# Designing a Minibinder Against a Bacillaceae Ferredoxin Subunit

The target is a nitrite reductase/ring-hydroxylating ferredoxin subunit from Bacillaceae. Its binding site consists of short strand segments and neighboring loops, with a mixture of hydrophobic, polar and charged side chains.

Target sequence: MAFCIGELSHIPAGKALITEINGTSIGIFFEDGEVYAVRNVCPHKLAPICEGAVCGTMLPSKPSQFEFGLEGKVLRCPWHGWEFSLETGEALFGISNRKVKTYPVEVKDGMIYVEMG

Starting design, a 94-residue minibinder: GFERNRAMLFRLIKRLASLPGPLITESQLRAVYEEVAAEFGDAVVLPHIEALMSFRNKGELSFTRAAYVLTKTAKERGFELENFEEIEKFLEEQ

Folding the sequences together gives this model.
Amino acid sequence: MAFCIGELSHIPAGKALITEINGTSIGIFFEDGEVYAVRNVCPHKLAPICEGAVCGTMLPSKPSQFEFGLEGKVLRCPWHGWEFSLETGEALFGISNRKVKTYPVEVKDGMIYVEMG
Amino acid sequence: GFERNRAMLFRLIKRLASLPGPLITESQLRAVYEEVAAEFGDAVVLPHIEALMSFRNKGELSFTRAAYVLTKTAKERGFELENFEEIEKFLEEQ
């Protein structure tokens, strides 16, 4: 079932627009032309993860190298600094098999629609 | 040996995972170094703390990034911990 959340232009730069849909706290992100909908619960310790920073992270690299990328595609939990993909909800580098819940989201005529269920 | 380095690495990860805040500070790293080095000796622990400090000088150090830096640094030193499932299982027991 799709829920209209509001105007895309209302998403704060670099932050989630936090809303509630059927009693579930959801963060809406707009990064580099992509919109994401994320349940506002960190699977580690139930922190309000959508209050965390949107960032990049390290890329897989050769020994003795550190490469950085994925800017705008990673969500960092504010309580203990666990990092998850905004695209898939997966914990980065596989440090956990627990995921952040994500939802299908689309923009139509400047309005945001989140699919729940 | 291998078993001691594995134990030291898991102790570092456990201590870092329990630190409050989204980012690990220099003072937190110094405290973790002192605690773990007291158990395992400076020579075994110092290369990992130096890698974390060096990374922190270049960018933000979250727990996820610290875990990656530690496993990568250990691998470069001849100790492989390729499967993060062991780390996840260890952390879940806390």
């Amino acid at each position: 079932m799709a829920f209209c959340i509001g105007e895309l232009s209302h998403i704060p730069a670099g932050k989630a627009l936090i809303t509630e849909i059927n009693g579930t706290s959801i963060g809406i992100f707009f990064e580099d032309g992509e919109v994401y909908a994320v349940r506002n619960v960190c699977p580690h310790k139930l922190a309000p993860i959508c209050e965390g920073a949107v960032c990049g992270t390290m890329l897989p690299s050769k020994p003795s190298q550190f490469e950085f990328g994925l800017e705008g595609k990673v969500l960092r939990c504010p309580w203990h600094g666990w990092e998850f993909s905004l695209e898939t909800g997966e914990a980065l580098f596989g440090i956990s098999n627990r995921k952040v819940k994500t939802y299908p989201v689309e923009v139509k005529d400047g309005m945001i629609y989140v699919e729940m269920g | 040996g291998f078993e001691r380095n594995r134990a030291m690495l898991f102790r570092l990860i456990k201590r870092l995972a329990s630190l409050p805040g989204p980012l690990i500070t220099e003072s937190q790293l110094r405290a973790v170094y002192e605690e773990v080095a007291a158990e395992f000796g400076d020579a075994v622990v110092l290369p990992h703390i130096e890698a974390l400090m060096s990374f922190r000088n270049k960018g933000e150090l979250s727990f996820t990034r610290a875990a990656y830096v530690l496993t990568k640094t250990a691998k470069e030193r001849g100790f492989e911990l390729e499967n993060f499932e062991e780390i996840e299982k260890f952390l879940e027991e806390q």

All structures and binding effects described here are computed, not measured. Each trial is compared with the working design, the best sequence so far. Substitutions are always in the binder, and the residues they contact belong to the target.

## Trial 1: E60→D/F84→Y

Binder E60, in a loop, forms a salt bridge with target R76, while F84, in helix 5, packs against target G94 and I95. With E60→D/F84→Y, predicted binding is essentially unchanged, and neither substitution is kept.

The shorter aspartate still reaches R76. Tyrosine preserves the ring's contacts and adds target F93. Both changes appear conservative enough to be tolerated.

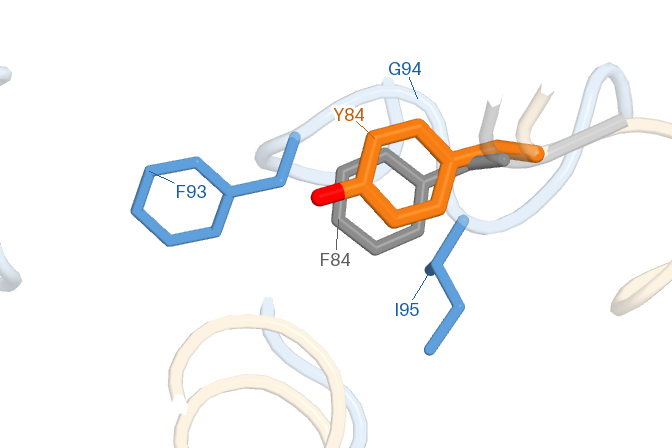
F84→Y beside target F93, G94 and I95, with the old side chain in gray, the new one in orange and target residues in blue. Each close-up shows one of several predicted models, with close polar atoms joined by dashes; only those that persist from model to model count as bonds in the text.

## Trial 2: T64→S/E88→Q

Binder T64, in helix 4, hydrogen-bonds to the backbone of target E83 and packs against E83, F93 and I95. E88, in helix 5, packs and hydrogen-bonds with target S96 and N97. Predicted affinity is higher with T64→S/E88→Q, which becomes the working design.

Serine gives up I95 but adds a backbone-to-backbone hydrogen bond with target G81. Glutamine lies along target G94 to S96, bonding to N97 and the G94 backbone. Unlike glutamate, its amide can donate hydrogen bonds, which may suit this loop, although either substitution could account for the gain.

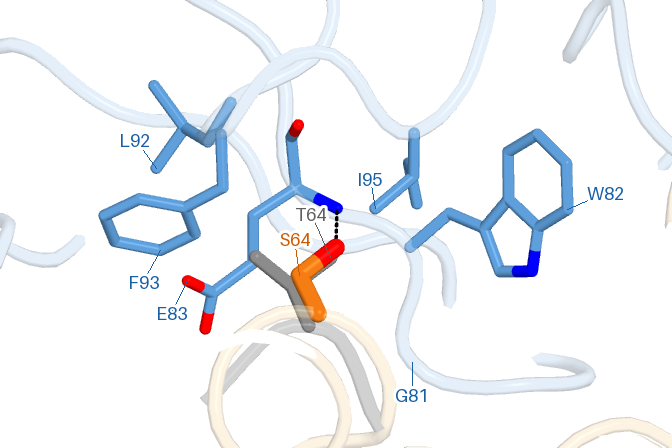
T64→S near target G81, W82, E83, F93 and I95.

## Trial 3: P20→K/L23→W

In the same binder loop, P20 only grazes target W79 and H80, and L23 rests against target R76. P20→K/L23→W is expected to reduce affinity sharply and is discarded.

The new residues touch the same partners, but binder E60 loses its salt bridge to R76, despite small contact gains elsewhere. Tryptophan's bulk may disturb that arginine, or removing proline may loosen the loop.

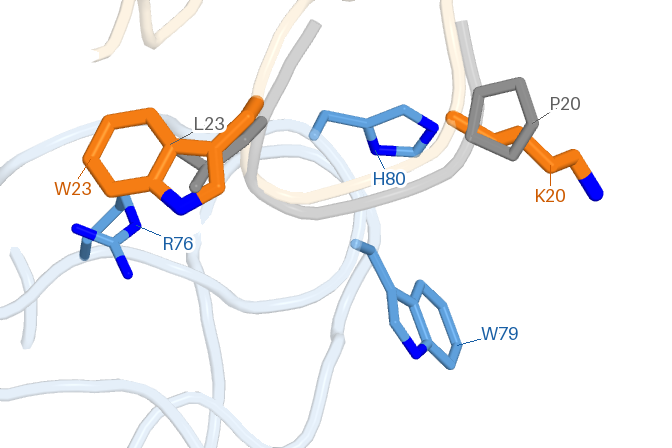
P20→K/L23→W near target R76, W79 and H80.

## Trial 4: F63→Y/E76→R

Both positions lie in helix 4. Binder F63 packs against target W82 and I95 and makes a backbone hydrogen bond with G81; binder E76 contacts target P63 and the S64 backbone. The predicted effect of F63→Y/E76→R is negative, so the working design stands.

Tyrosine keeps the packing but loses the G81 bond, and the new arginine finds no stable partner. Either loss could matter.

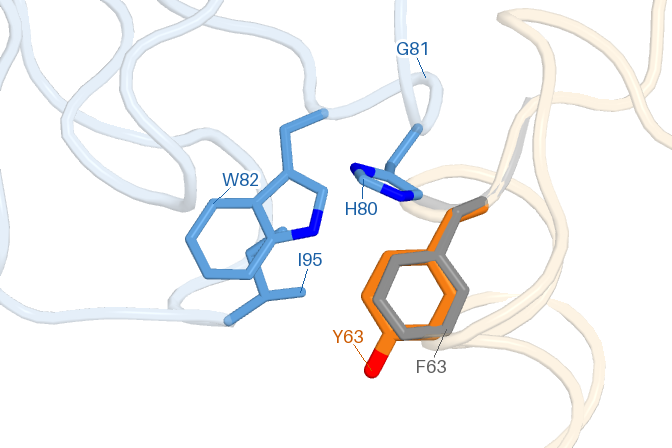
F63→Y beside target H80, G81, W82 and I95.

## Trial 5: Y68→T/E92→Y

Binder Y68, in helix 4, lies against target M58, F66 and F93. E92, in helix 5, sits at the fringe of target S96, N97 and R98. Predicted affinity is much lower with Y68→T/E92→Y, and the pair is dropped.

Threonine reaches only M58, while Y92 remains peripheral. A small side chain probably cannot span this hydrophobic patch, though the change at 92 may contribute.

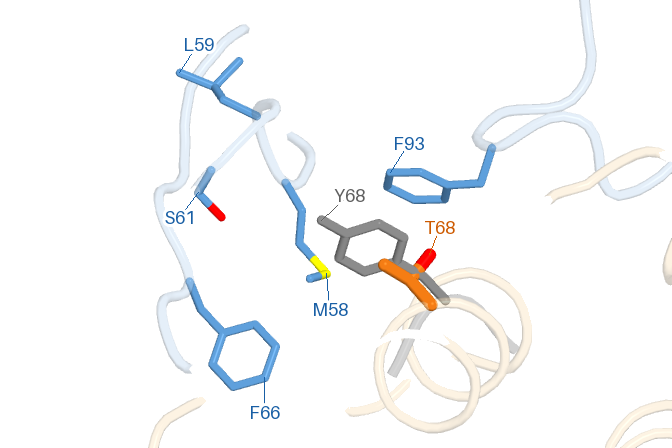
Y68→T facing target M58, F66 and F93.

## Trial 6: Y68→R/F84→Y

Y68→R/F84→Y replaces the binder ring that contacts target M58, F66 and F93, and adds a hydroxyl to the ring beside target G94. Predicted binding is greatly reduced, and the working design is retained.

The variant has no reliably modelled binding position. Because F84→Y is tolerated in trial 1, suspicion falls on R68, whose charge would be poorly accommodated among nonpolar side chains.

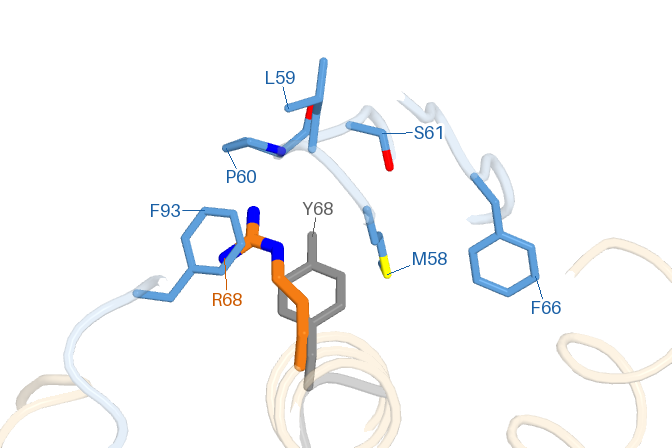
Y68→R near target M58, S61, F66 and F93.

## Trial 7: R65→I

Binder R65, in helix 4, packs against target M58, forms a salt bridge with E83 and bonds to the G56 backbone. It also lies near the like-charged target R76. R65→I leaves predicted binding about the same and is not adopted.

Isoleucine packs against M58 and E83. Relief of charge repulsion may offset the lost polar bonds: a salt bridge need not be a net asset.

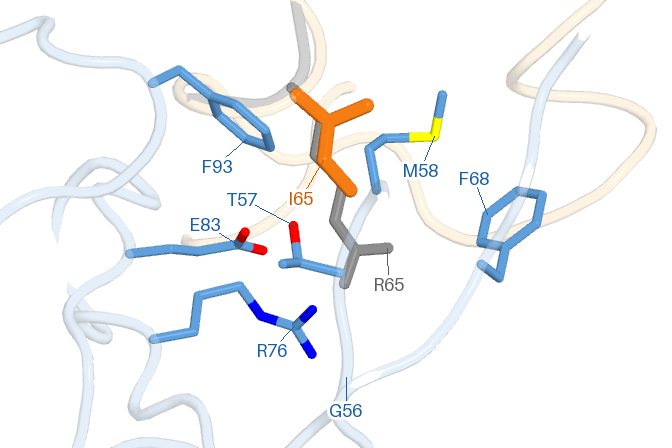
R65→I among target G56, M58, R76, E83 and F93.

## Trial 8: K72→R

Binder K72, in helix 4, bonds to the backbone of target K62 and Q65 and packs against F66. With K72→R, predicted affinity hardly moves, so lysine stays.

Arginine adds hydrogen bonds to target S61, but both this position and binder V69 lose contact with F66. These and other nearby rearrangements seem to balance out.

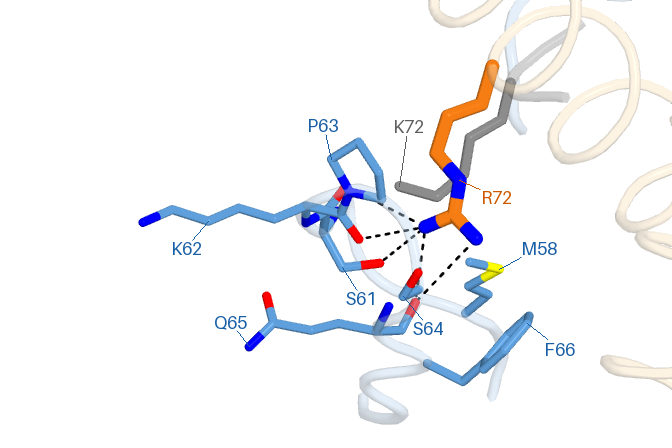
K72→R beside target S61, K62, Q65 and F66.

## Trial 9: F84→L

In the working design, binder F84 packs only against target G94. Predicted binding is effectively unchanged by F84→L, which is set aside.

Leucine merely brushes target F93 and G94, while binder L91 gains contact with I95. The aromatic ring at 84 appears to contribute little.

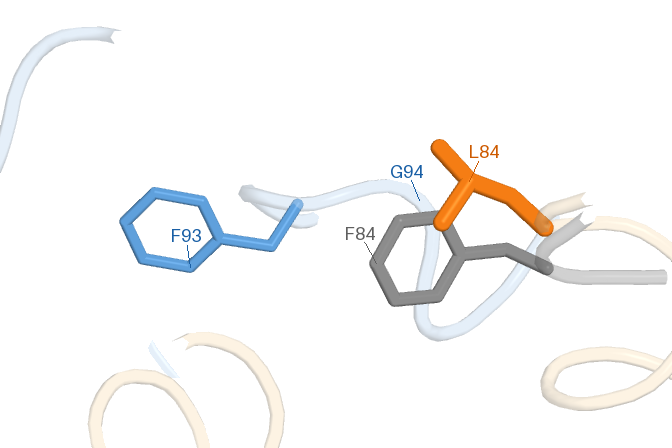
F84→L next to target F93 and G94.

## Trial 10: P22→E

Binder P22, a loop residue, nestles against target R76 and P78. P22→E is expected to reduce affinity and is not kept.

Glutamate forms a salt bridge with R76 and still touches P78, yet packing is lost between binder S62 and target E83, and between binder L91 and target W82. Proline's compact, rigid ring may seat the binder better than the added charge pair can.

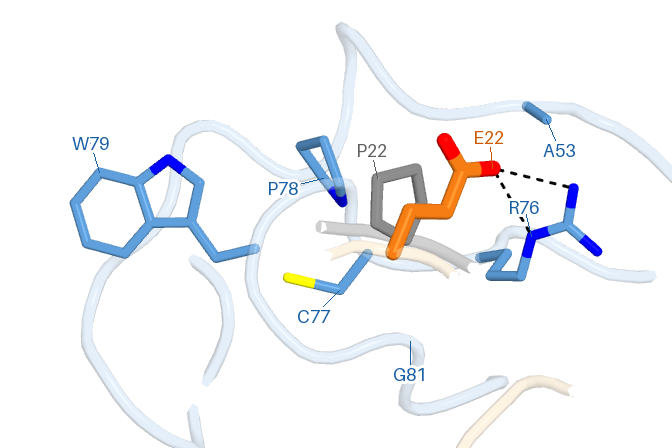
P22→E near target R76, C77, P78 and W79.

## Trial 11: R65→I/L91→I

R65→I/L91→I combines removal of the binder arginine beside target M58, R76 and E83 with a change in helix 5, where L91 packs against target W82. Predicted binding is improved, and both substitutions enter the working design.

I65 packs against M58 and F93, and I91 against both W82 and I95. Binder E92 gains hydrogen bonds to target S96 and the N97 backbone, although helix 4 loses some contacts around target S64 to F66. Since R65→I alone is neutral, the benefit likely comes from I91 or from the combination, perhaps through a better fit of helix 5.

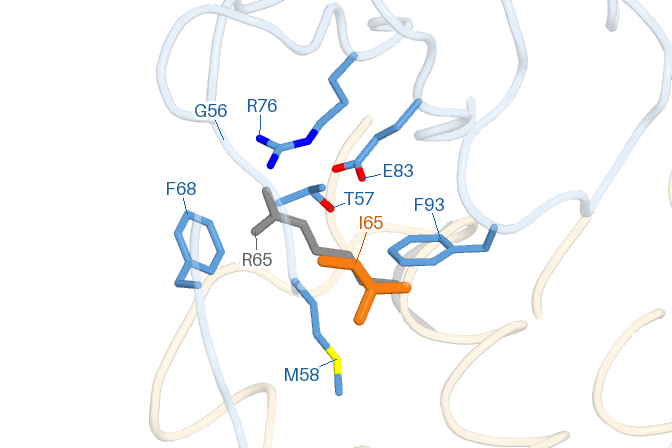
R65→I amid target M58, R76, E83 and F93.

## Trial 12: P22→S/I91→V

Binder P22 contacts target R76 and P78, and I91 contacts target W82 and I95. Predicted affinity is lower with P22→S/I91→V, so neither is carried forward.

Both residues keep their partners, and serine even adds a backbone hydrogen bond with P78, though binder F84 loses target G94. The contacts offer no clear explanation; a more flexible loop or valine's smaller volume could be responsible.

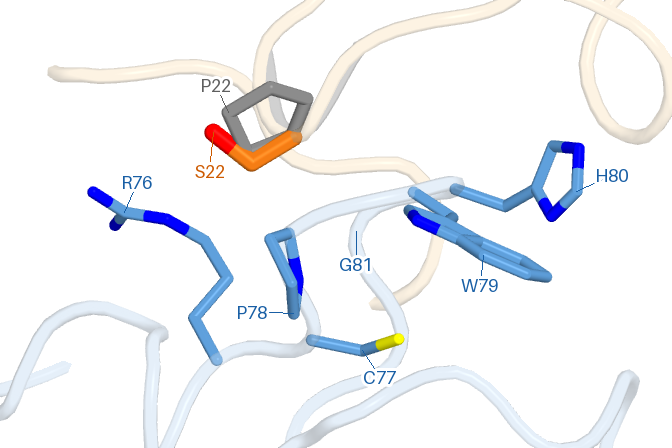
P22→S alongside target R76, P78, W79 and G81.

## Trial 13: P22→W

P22→W puts a large aromatic side chain where the binder's proline meets target R76 and P78. The predicted effect is strongly negative, and proline remains.

No dependable binding arrangement emerges. Together with the glutamate and serine variants, this suggests a need for proline's shape and backbone constraint, with tryptophan's bulk a further liability.

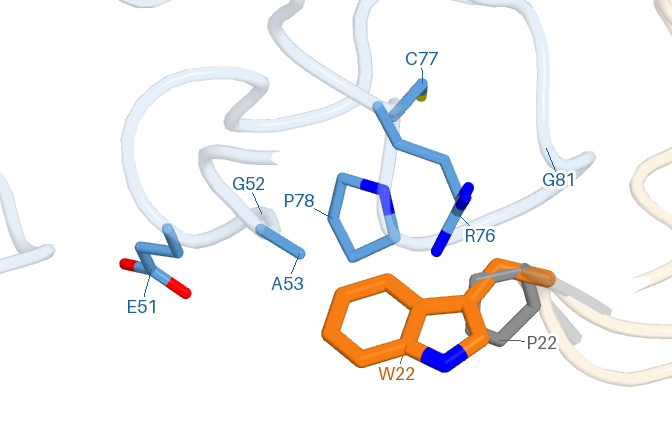
P22→W near target A53, R76, C77 and P78.

## Trial 14: F63→R/E92→K

Binder F63 packs against target W82 and I95, while E92 bonds to target S96 and the N97 backbone and lies against R98. With F63→R/E92→K, predicted affinity is far lower, and the variant is discarded.

Its placement on the target is uncertain. Arginine would bring charge into a hydrophobic contact, and lysine would face the positive R98. Both are plausible causes, and the trial cannot separate them.

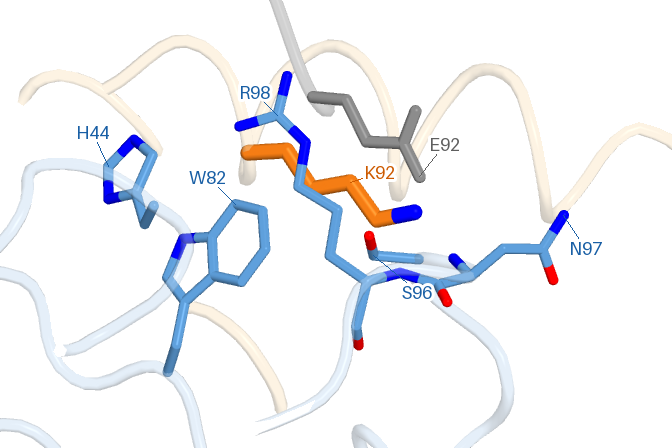
E92→K near target S96, N97 and R98, with the variant laid onto the earlier design's pose.

## Trial 15: E76→R

Binder E76 now touches only target P63. E76→R reduces predicted binding, so glutamate is retained.

As in trial 4, arginine makes no lasting target contact, and this substitution alone could explain that earlier decline. Lost packing may be the cause, possibly with repulsion from nearby target K62.

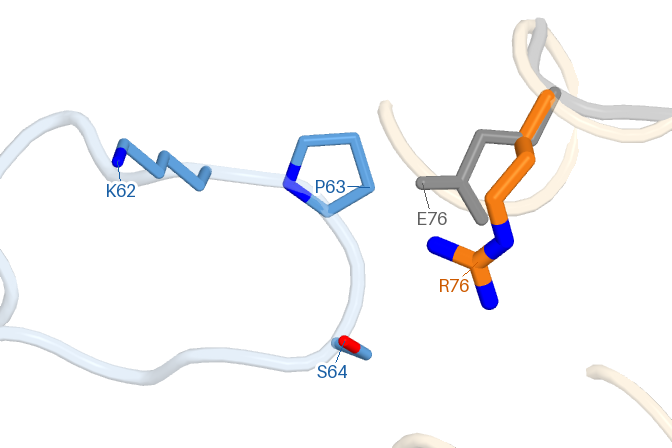
E76→R beside target K62, P63 and S64.

## Trial 16: A51→Y/S62→H

Binder A51, in helix 3, makes glancing contact with target P63 and F66. Binder S62, in the loop before helix 4, packs against and hydrogen-bonds to target E83. Predicted binding is severely reduced by A51→Y/S62→H, and the working design stands.

The complex cannot be modelled with confidence. Both substitutions enlarge small residues, so crowding at either is possible, and histidine may also disrupt the bond to E83.

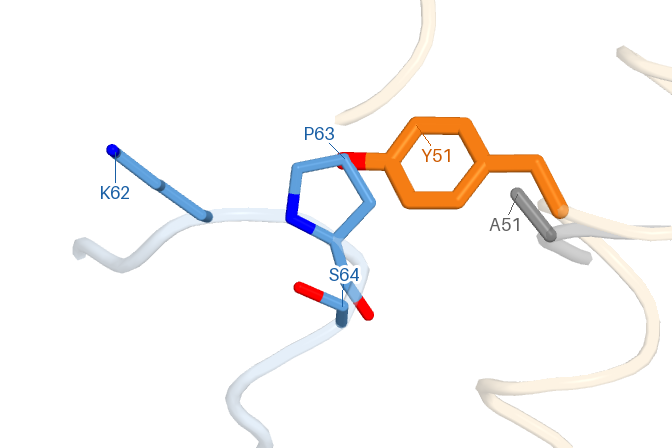
A51→Y near target K62, P63 and S64, with the variant laid onto the earlier design's pose.

## Trial 17: F84→R

F84→R introduces a charge into helix 5, where the binder's phenylalanine rests on target G94. It is expected to enhance affinity and joins the working design.

R84 makes no persistent contact with the target, but binder E92 gains a salt bridge with target R98. The benefit may be indirect, through a shift of helix 5 or a more polar exposed surface. The contacts do not establish the mechanism.

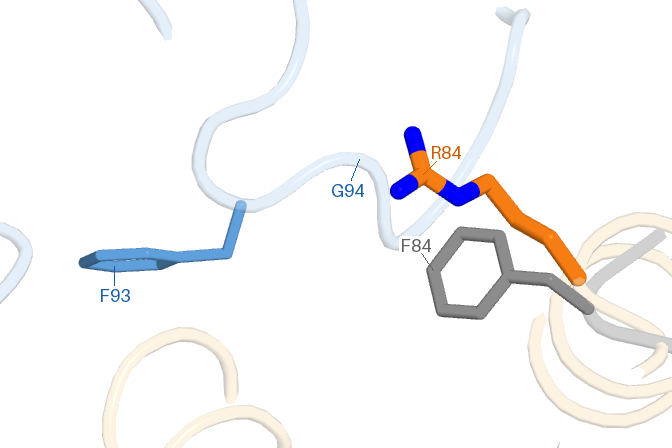
F84→R near target F93 and G94.

## The resulting design

The best design overall carries T64→S/R65→I/F84→R/E88→Q/L91→I. Its predicted affinity is much higher than that of the starting design, and its interface is modelled with confidence.

Final sequence: GFERNRAMLFRLIKRLASLPGPLITESQLRAVYEEVAAEFGDAVVLPHIEALMSFRNKGELSFSIAAYVLTKTAKERGFELENREEIQKFIEEQ

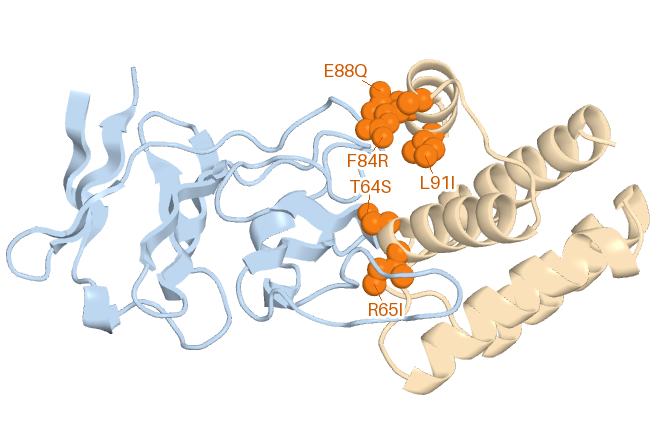
The final complex, with the target in pale blue, the binder in pale orange and side chains that differ from the start as orange spheres.

## What this target wants from a binder

The predictions favor hydrophobic coverage of two patches. Binder F63 and I91 cover target W82 and I95, while Y68 and I65, assisted by F55 and V69, cover the surface around target M58 and F93. Aromatic residues appear suited to 63 and 68, and isoleucine to 91, although these preferences come from paired substitutions. Position 65 accepts either isoleucine or arginine.

Around these patches, the models favor close polar contacts. Small binder serines at 62 and 64 fit against target G81 and E83. Binder Q88 and E92 engage the target loop from G94 to R98, and an acidic residue at 60 pairs with target R76. Proline is preferred at binder position 22, glutamate over arginine at 76, and either lysine or arginine serves at 72. Position 84 needs no ring and fares best as arginine.

The predictions argue against replacing binder P22, placing charge on the hydrophobic patches, shrinking Y68, or adding positive charge at binder positions 76 and 92. Extra bulk at 23, 51 or 62 is also suspect, though none is tested alone. An added salt bridge or hydrogen bond is no guarantee of higher predicted affinity, especially when it comes at the cost of existing packing.